# Designing a nanobody against bacterial ribosomal protein uS8

The target is the small ribosomal subunit protein uS8 from Bacteria. Everything below, structures and outcomes alike, was computed; none of it was measured in an assay.

Target, uS8: MVMVDPISDMLIRIKNAQAVRHEQVSMPFSKMKWAVASILKDTGYVSDIERKKKPAKPGRLVSAGADSEKKSEHEHLILTLKYQQGLGAVSGMKMVSKPSRRMYLKTNEIHPVRSGHGIAILSTSKGVMSSREAKKQGLGGEIICEVW

Starting nanobody, numbered straight along the chain rather than by an antibody scheme: QVQLVESGGGLVQAGGSLRLSCAASGNNISILLGGWYRQTPGSQRELVATINLADPNYAGNTNYVDSVKGRFTISGDNAKNTVYLQMSSLKPEDTAVYYCNLFIYEPDTNTIETYWGQGTQVTVSS

Structure prediction before any mutation:
Amino acid sequence: MVMVDPISDMLIRIKNAQAVRHEQVSMPFSKMKWAVASILKDTGYVSDIERKKKPAKPGRLVSAGADSEKKSEHEHLILTLKYQQGLGAVSGMKMVSKPSRRMYLKTNEIHPVRSGHGIAILSTSKGVMSSREAKKQGLGGEIICEVW
Amino acid sequence: QVQLVESGGGLVQAGGSLRLSCAASGNNISILLGGWYRQTPGSQRELVATINLADPNYAGNTNYVDSVKGRFTISGDNAKNTVYLQMSSLKPEDTAVYYCNLFIYEPDTNTIETYWGQGTQVTVSS
Repeated sequence: MVMVDPISDMLIRIKNAQAVRHEQVSMPFSKMKWAVASILKDTGYVSDIERKKKPAKPGRLVSAGADSEKKSEHEHLILTLKYQQGLGAVSGMKMVSKPSRRMYLKTNEIHPVRSGHGIAILSTSKGVMSSREAKKQGLGGEIICEVW
Repeated sequence: QVQLVESGGGLVQAGGSLRLSCAASGNNISILLGGWYRQTPGSQRELVATINLADPNYAGNTNYVDSVKGRFTISGDNAKNTVYLQMSSLKPEDTAVYYCNLFIYEPDTNTIETYWGQGTQVTVSS
């Protein structure tokens, strides 16, 4: 069975786009995806992120009774990809926690990812942030993933 | 941990065919994304083909570099933890070391990691 959660789907889309050397990748928006993408930008794995609404296609009409869904269906997260030495800047990730198996780290339990060549992304009481930022603020949190 | 075993390379005449295989070792794993890359000495590693195996409704979601379209076919079999590259109408410029790259989900540790094979030589003679 193949796992298909929103963050895994996001990372797969990034890897697919990197594999074909696309400049950008687009996906349905969510606040969690935005938070993760913001960290990827801030840490240098992608060069830019955008949130855009796209108009409905003329030949594809959604009924008037689906106004909120129509609006939700048109919001997209767009990441501008970054390449190093001919390869995509994101080489891998590790999903450390899932709803059925939580991994909470205290500040002093935060360790370097891939000997300092990667990052961990944490969900803390002050929001989603990198492990370095969490340690700087003295925060523990649930580890969401590692990226390198 | 997971190791990739590449096979199917070798020497072939121009116009010939080869089938590369990339088998992932390990129990209880799923391949989410498979890809083949190639490299000649002094050059950067070049994408050849990718396949998305993560979406069960996603039959044949593949991508190819323009130079191999219509000649190469990537496929995957999650039951065998294997990704293939069928190469047809081979040209001397296809000569390279071919590397597979697999994006693998391991449910026991809830990890998704990318793995590279050690490479297999393909040589196409004139």

## N52→L

The first variant swapped N52, in CDR2 of the binder, for leucine. With L52 in place, the target was predicted to be engaged better than by the baseline, meaning the best design so far, which here was the starting nanobody. The model gave no trustworthy placement for the starting design, so there is no telling what N52 did at the interface. In the variant, L52 rested against the target's N16, on a helix. Leucine is greasier than asparagine and may gain more from being covered by the target, though without a reliable "before" that is a loose inference. L52 was carried forward into the new baseline.

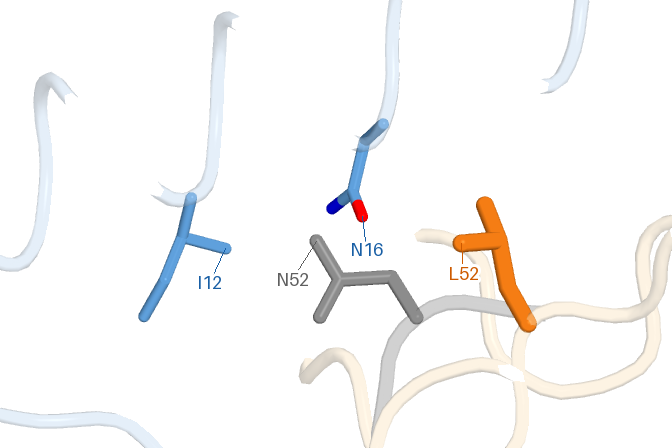
N52→L in close-up, with the old side chain in gray, the new one in orange and the target's I12 and N16 in blue. In every panel, a dashed line is a polar contact in that particular model; the text goes by what most predictions agree on, which may be fewer bonds.

## E113→G

This variant swapped E113, in CDR3, for glycine. Relative to the baseline, it was predicted to be a poorer binder of the target. In the baseline, E113 lay against the target's K94 and formed a salt bridge with it, pairing a negative side chain with a positive one. Glycine has no side chain, so that pairing could not survive, which probably accounts for at least part of the loss. The variant's own placement was too uncertain to say what replaced it. E113 stayed.

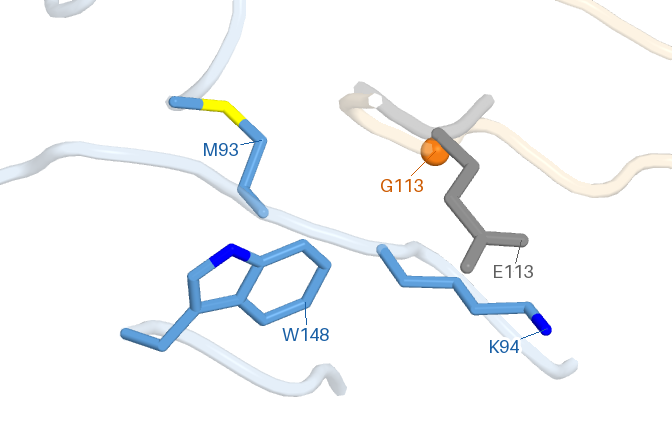
E113→G in close-up, with the target's M93, K94 and W148.

## L52→K and I112→H

Two swaps came together here: L52 in CDR2 became lysine, and I112 in CDR3 became histidine. In this variant, the binder's predicted hold on the target was far weaker. L52 had been resting against the target's N16. I112 had covered the target's M3 and I12, while its backbone hydrogen-bonded with the backbone of M95. The variant had no dependable pose, so its new contacts are unknown. Both swaps put a more polar side chain where a greasy one had been, a likely handicap beside residues such as M3 and I12, but the pair cannot be separated. The baseline was unchanged.

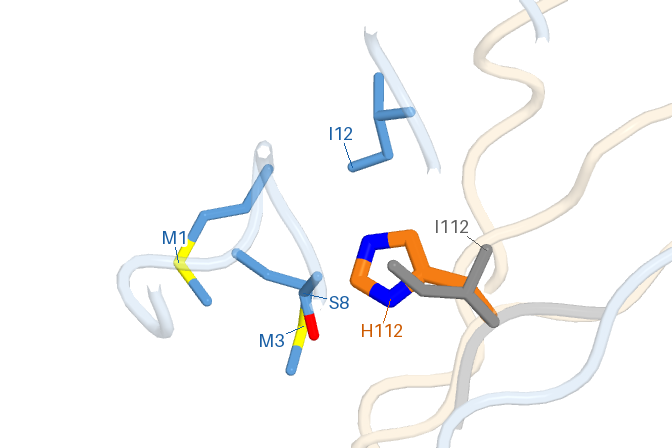
I112→H in close-up, the variant laid onto the earlier design's pose, with the target's M1, M3, S8 and I12.

## E113→D and T114→V

Next, two neighbors in CDR3 changed at once: E113 became aspartate and T114 became valine. Of the two designs, the baseline was predicted to be the better binder, by a wide margin. E113 had its salt bridge with the target's K94, and T114 sat against the target's G92. Aspartate keeps the negative charge but is one carbon shorter, so it may not have reached as well; valine is close to threonine in size but has no hydroxyl. Either change could have hurt, and with no reliable pose for the variant, the contacts cannot say which did. Both original residues stayed.

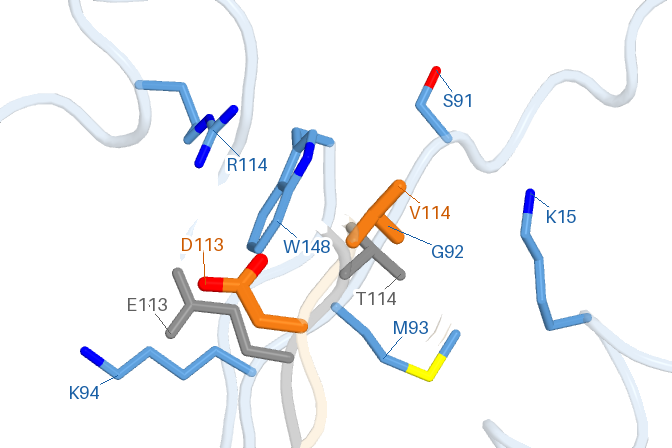
T114→V and E113→D in close-up, with the target's K15, S91, G92, M93, K94, R114 and W148.

## L33→I

L33, in CDR1, was swapped for isoleucine. With I33 in place, the target was predicted to be engaged far better than by the baseline. L33 had touched the target's K15 and A19; I33 kept both and added N16, all on the same helix. Elsewhere, the binder's E113 gained a salt bridge with the target's R114, while I112 lost its contact with M3. Leucine and isoleucine are equally large and equally greasy, so the difference probably lies in shape, with isoleucine's branch closer to the backbone. The size of the gain is more than these few contacts plainly explain. I33 joined the baseline.

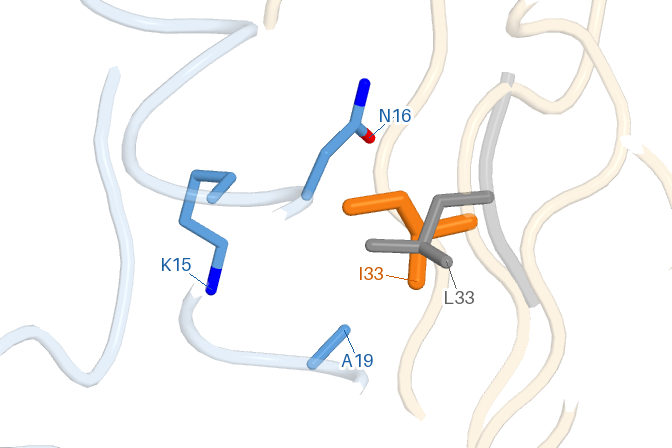
L33→I in close-up, with the target's K15, N16 and A19.

## T50→F

This variant swapped T50, in CDR2, for phenylalanine. Relative to the baseline, it was predicted to be a far poorer binder. T50's side chain had hydrogen-bonded to the backbone of the target's A19 while also resting on that residue. F50 still touched A19, but its side chain cannot form a hydrogen bond of that kind. Two contacts elsewhere went too: the binder's N63 left the target's R21, and the backbone bond between N110 and the target's S97 disappeared. The lost polar contact and the much larger ring are both plausible causes. T50 stayed.

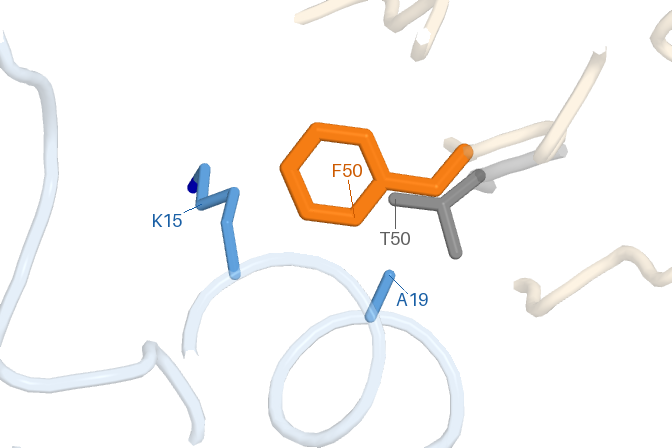
T50→F in close-up, with the target's K15 and A19.

## N110→R

N110, in CDR3, was swapped for arginine. In this variant, the binder's predicted hold on the target was weaker. N110 had been bonded through its backbone to the target's S97 and had rested on K98. R110 kept none of that firmly, making only loose contact with the target's V2, M95, V96, S97 and P99. Arginine brings a positive charge to a spot where the target already offers K98, so repulsion may have helped push the loop away. N110 was retained.

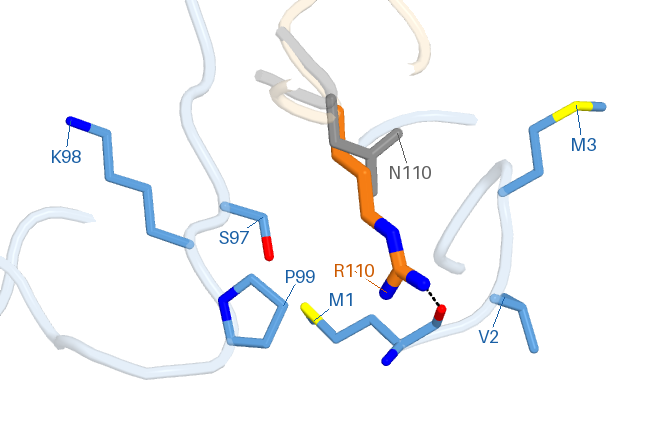
N110→R in close-up, with the target's M1, V2, M3, S97, K98 and P99.

## L32→T

Here L32, in CDR1, became threonine. Of the two designs, neither was predicted to be clearly the better binder. L32 had covered the target's M1 and I12; T32 gave up both and hydrogen-bonded to K15 instead. The binder also settled in a somewhat different position. Its L47, N63 and F103 picked up the target's R21, V20 and S91 in turn, while I33 lost N16 and F103 lost I12 and M93. A polar contact in place of greasy ones, with gains and losses elsewhere, may simply have evened out. With no clear gain, L32 stayed in the baseline.

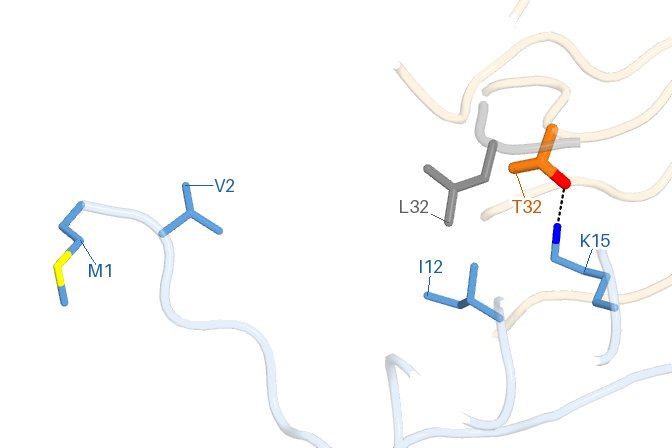
L32→T in close-up, with the target's M1, V2, I12 and K15.

## D55→E and I112→Y

This variant paired a CDR2 swap, D55 to glutamate, with a CDR3 swap, I112 to tyrosine. With both in place, the target was predicted to be engaged better than by the baseline. D55 had hydrogen-bonded to the target's N16, whereas E55 only grazed it. I112 had rested on the target's L11, I12 and M95; Y112 covered I12 and M93, and its backbone bond moved from M95 to M93. The binder's position shifted as well, and N110 now hydrogen-bonded to the backbone of the target's M95 through both its side chain and its own backbone.

Since position 55 lost a contact, the gain more likely came from tyrosine's broad ring and the resettled loop, but the two swaps were never tested apart. Both were carried forward.

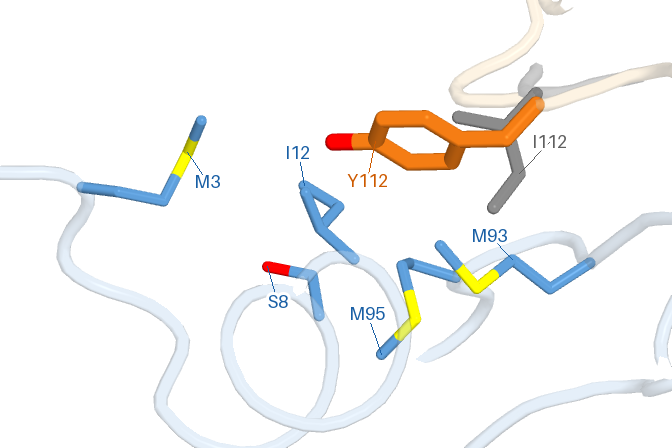
I112→Y in close-up, the old binder laid onto the new pose, with the target's M3, S8, I12, M93 and M95.

## I33→L and Y112→F

I33 in CDR1 went back to leucine while Y112 in CDR3 became phenylalanine. Relative to the baseline, this variant was predicted to be a far poorer binder. Phenylalanine did not look bad locally: F112 kept the target's I12 and M93, kept the backbone bond to M93, and added V2 and S8. L33, however, held only A19 where I33 had also held K15, and T50 lost its hydrogen bond to the backbone of A19. The binder's E55 also ended up near the target's D9, two negative charges close together. The losses around the helix are the likelier cause, though the pairing leaves doubt about each swap. Neither was kept.

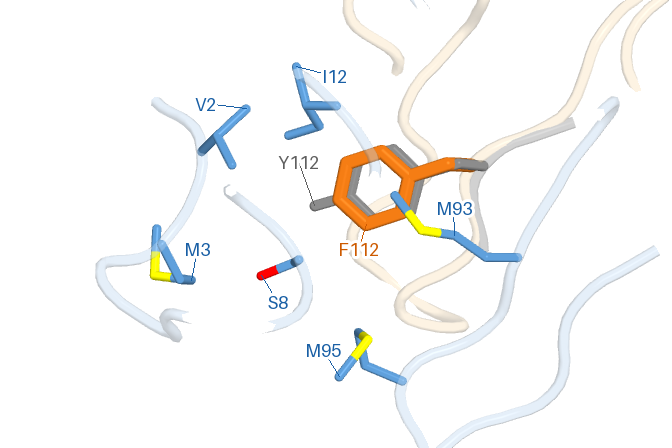
Y112→F in close-up, with the target's V2, M3, S8, I12, M93 and M95.

## T109→I

T109, in CDR3, was swapped for isoleucine. In this variant, the binder's predicted hold on the target was essentially unchanged. T109 had only grazed the target's K94, and I109 did the same. A side chain with so little contact has little to lose or gain, which fits the result. T109 stayed.

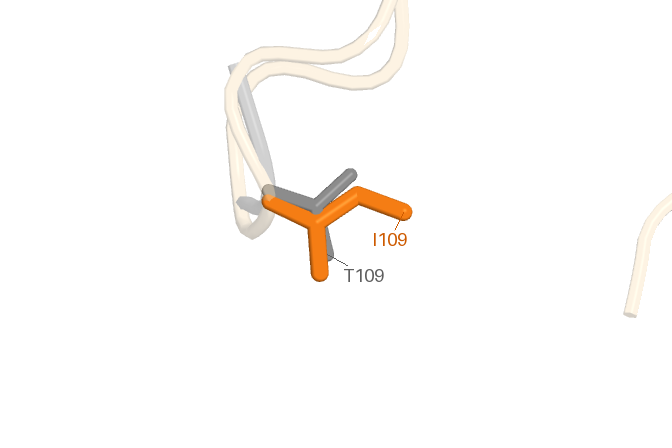
T109→I in close-up, with no target residue near enough to be drawn.

## Y58→R and T114→V

Two swaps again: Y58 in CDR2 became arginine and T114 in CDR3 became valine. Of the two designs, the baseline was predicted to be the better binder. Y58 had made only slight contact with the target's V20 and H22, and R58 made none that lasted. T114 had more to lose. It had hydrogen-bonded to the backbone of the target's S91 through both its side chain and its own backbone; V114 still rested on S91 but made neither bond. Valine has no hydroxyl to offer, so T114→V is the likelier culprit, though not an isolated one. The baseline stood.

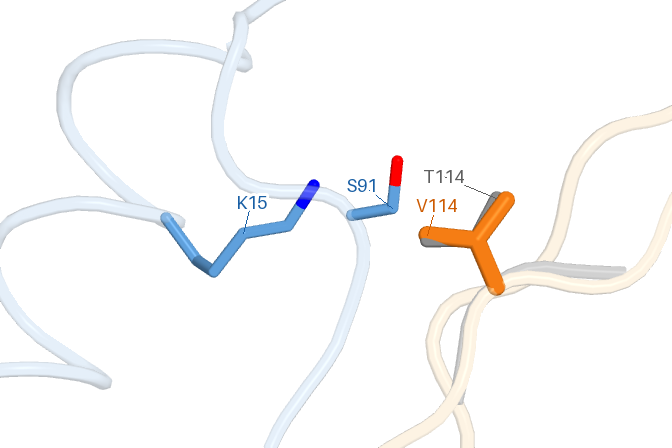
T114→V in close-up, with the target's K15 and S91.

## T111→I

T111, in CDR3, became isoleucine. With I111 in place, the target was predicted to be engaged about as well as by the baseline. T111 had rested on the target's W148; I111 kept that contact and added K94, while the binder's F103 gained M93. These extra contacts brought no clear predicted benefit, and the structure does not show why. T111 stayed.

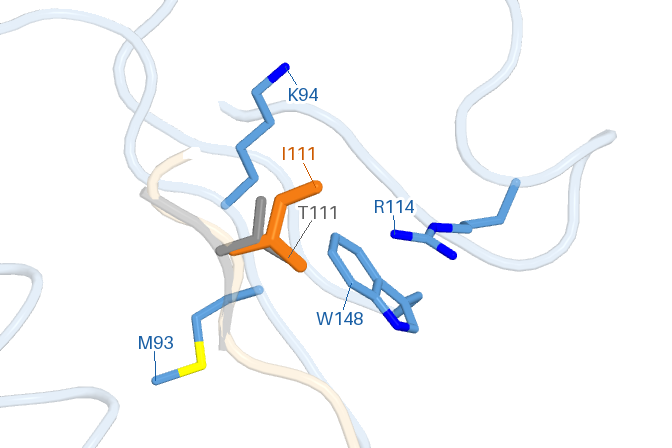
T111→I in close-up, with the target's M93, K94, R114 and W148.

## I33→F and F103→L

This variant swapped I33 in CDR1 for phenylalanine and F103 in CDR3 for leucine. Relative to the baseline, it was predicted to be a far poorer binder. F33 kept the target's A19 but lost K15. F103 had also rested on K15, and L103 turned to I12 and M93 instead. The whole binder shifted, with T50 losing its bond to the backbone of A19 and L52 losing V20. A large ring at position 33 may be too bulky to sit where isoleucine did, but F103→L could share the blame. Neither swap was kept.

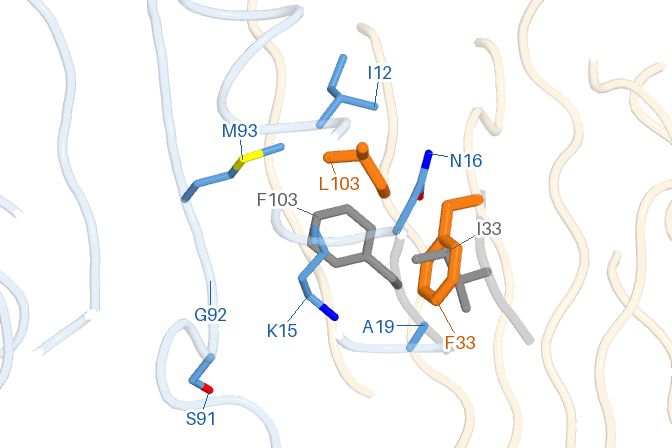
I33→F and F103→L in close-up, with the target's I12, K15, N16, A19, S91, G92 and M93.

## I33→N and T111→R

I33 in CDR1 became asparagine, and T111 in CDR3 became arginine. In this variant, the binder's predicted hold on the target was about the same. N33 gave up the contacts with K15 and A19 for a hydrogen bond to the target's N16. R111 still rested on W148, but its positive charge sat close to the target's K94 and R114. The new hydrogen bond may have offset what was lost, though the pair hides what each swap did alone. The baseline was unchanged.

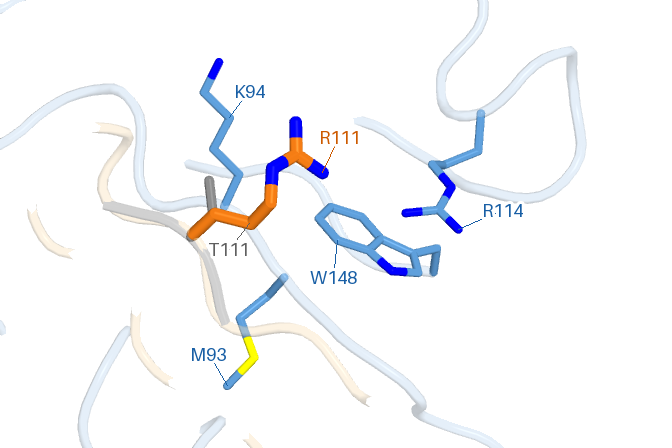
T111→R in close-up, with the target's M93, K94, R114 and W148.

## L52→V and F103→G

L52 in CDR2 became valine, and F103 in CDR3 became glycine. Of the two designs, the baseline was predicted to be by far the better binder. L52 had covered the target's N16 and V20; the smaller V52 reached only N16. F103 had rested on K15, and G103, with no side chain, held nothing steadily. Y112 also lost I12, and E113 lost a hydrogen bond to W148. New contacts at E55, Y58 and N63 did not make up for this. Both swaps removed bulk, the probable common thread, but their shares cannot be divided. Both original residues stayed.

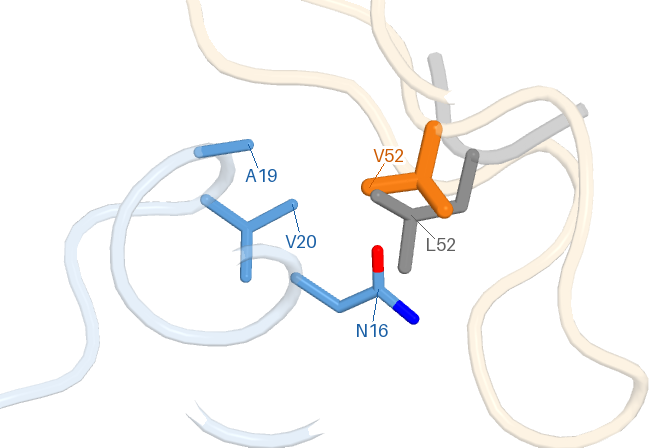
L52→V in close-up, with the target's N16, A19 and V20.

## E55→K

E55, in CDR2, was swapped for lysine, reversing its charge. With K55 in place, the target was predicted to be engaged worse than by the baseline. E55 had only grazed the target's N16, and K55 made no steady contact at all. Y112 meanwhile gained L11 but lost M93. Such small changes explain the result only in part. E55 stayed.

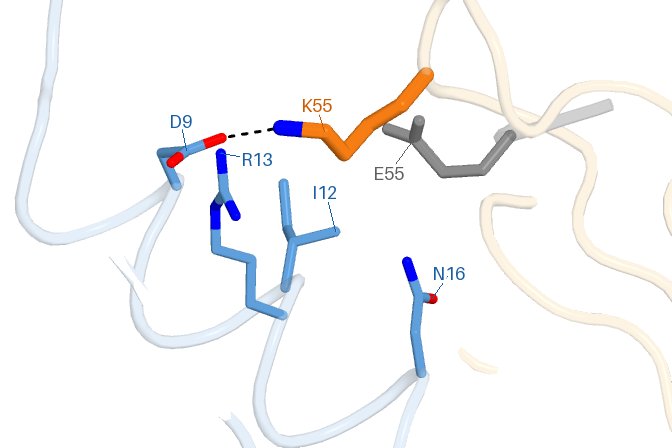
E55→K in close-up, with the target's D9, I12, R13 and N16.

## I33→V

The last variant swapped I33, in CDR1, for valine. Relative to the baseline, it was predicted to be a poorer binder. I33 had rested on the target's K15 and A19, and V33 kept only A19. T114 gained a hydrogen bond to K15, which did not compensate. Valine is one carbon smaller than isoleucine, and that missing bulk probably cost the contact. I33 stayed.

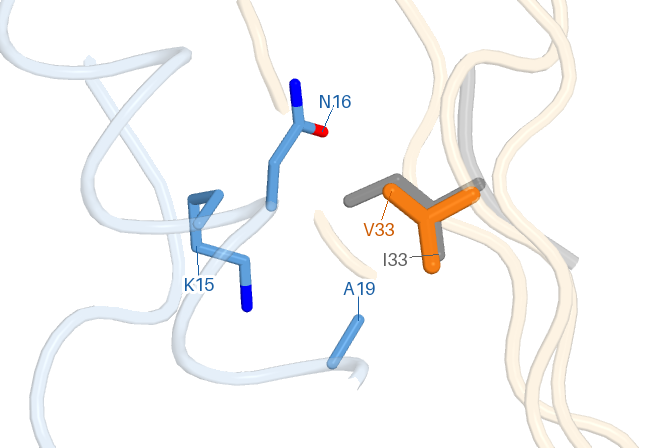
I33→V in close-up, with the target's K15, N16 and A19.

The best design overall was therefore the baseline set by D55→E and I112→Y, which also carries N52→L and L33→I. It was predicted to bind far better than the starting nanobody, with a confidently modelled interface.

Final nanobody: QVQLVESGGGLVQAGGSLRLSCAASGNNISILIGGWYRQTPGSQRELVATILLAEPNYAGNTNYVDSVKGRFTISGDNAKNTVYLQMSSLKPEDTAVYYCNLFIYEPDTNTYETYWGQGTQVTVSS

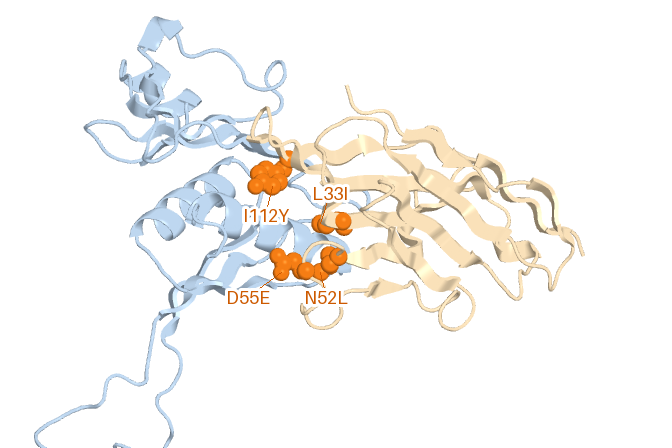
The whole final complex, with the target in pale blue, the binder in pale orange and the side chains that differ from the start as orange spheres.

## What this target wants from a binder

The predictions favor a binder that covers one helix of uS8, around I12, K15, N16, A19 and V20, while its CDR3 lines up along the strand from S91 to M95 and reaches W148 and R114.

On the helix, binder position 33 favors isoleucine. Valine alone was predicted to be worse, and leucine was worse both as the original residue and when it returned alongside Y112→F. Phenylalanine failed in a pair, while asparagine held even alongside T111→R. Position 50 favors threonine, small and able to hydrogen-bond to the backbone of A19, over a bulky ring. Position 52 favors leucine over asparagine; lysine and valine also did poorly, though only in pairs. Position 55 favors glutamate over lysine, but its advantage over aspartate was never isolated.

In CDR3, position 113 favors glutamate, whose negative charge can pair with the target's K94 or R114; glycine was worse, and the shorter aspartate fared badly alongside T114→V. Position 114 favors threonine, since valine was in two losing variants, each time with a partner. Position 110 favors asparagine over a positively charged arginine near K98. Position 112 appears to want tyrosine, and 103 phenylalanine, but every test of either came with another swap.

Positions 32, 109 and 111 look more forgiving: L32→T, T109→I and T111→I each made no clear difference. What the predictions advise against is trimming the side chains that cover the helix, giving up the hydrogen bonds at T50 and T114, and removing the negative charge at 113.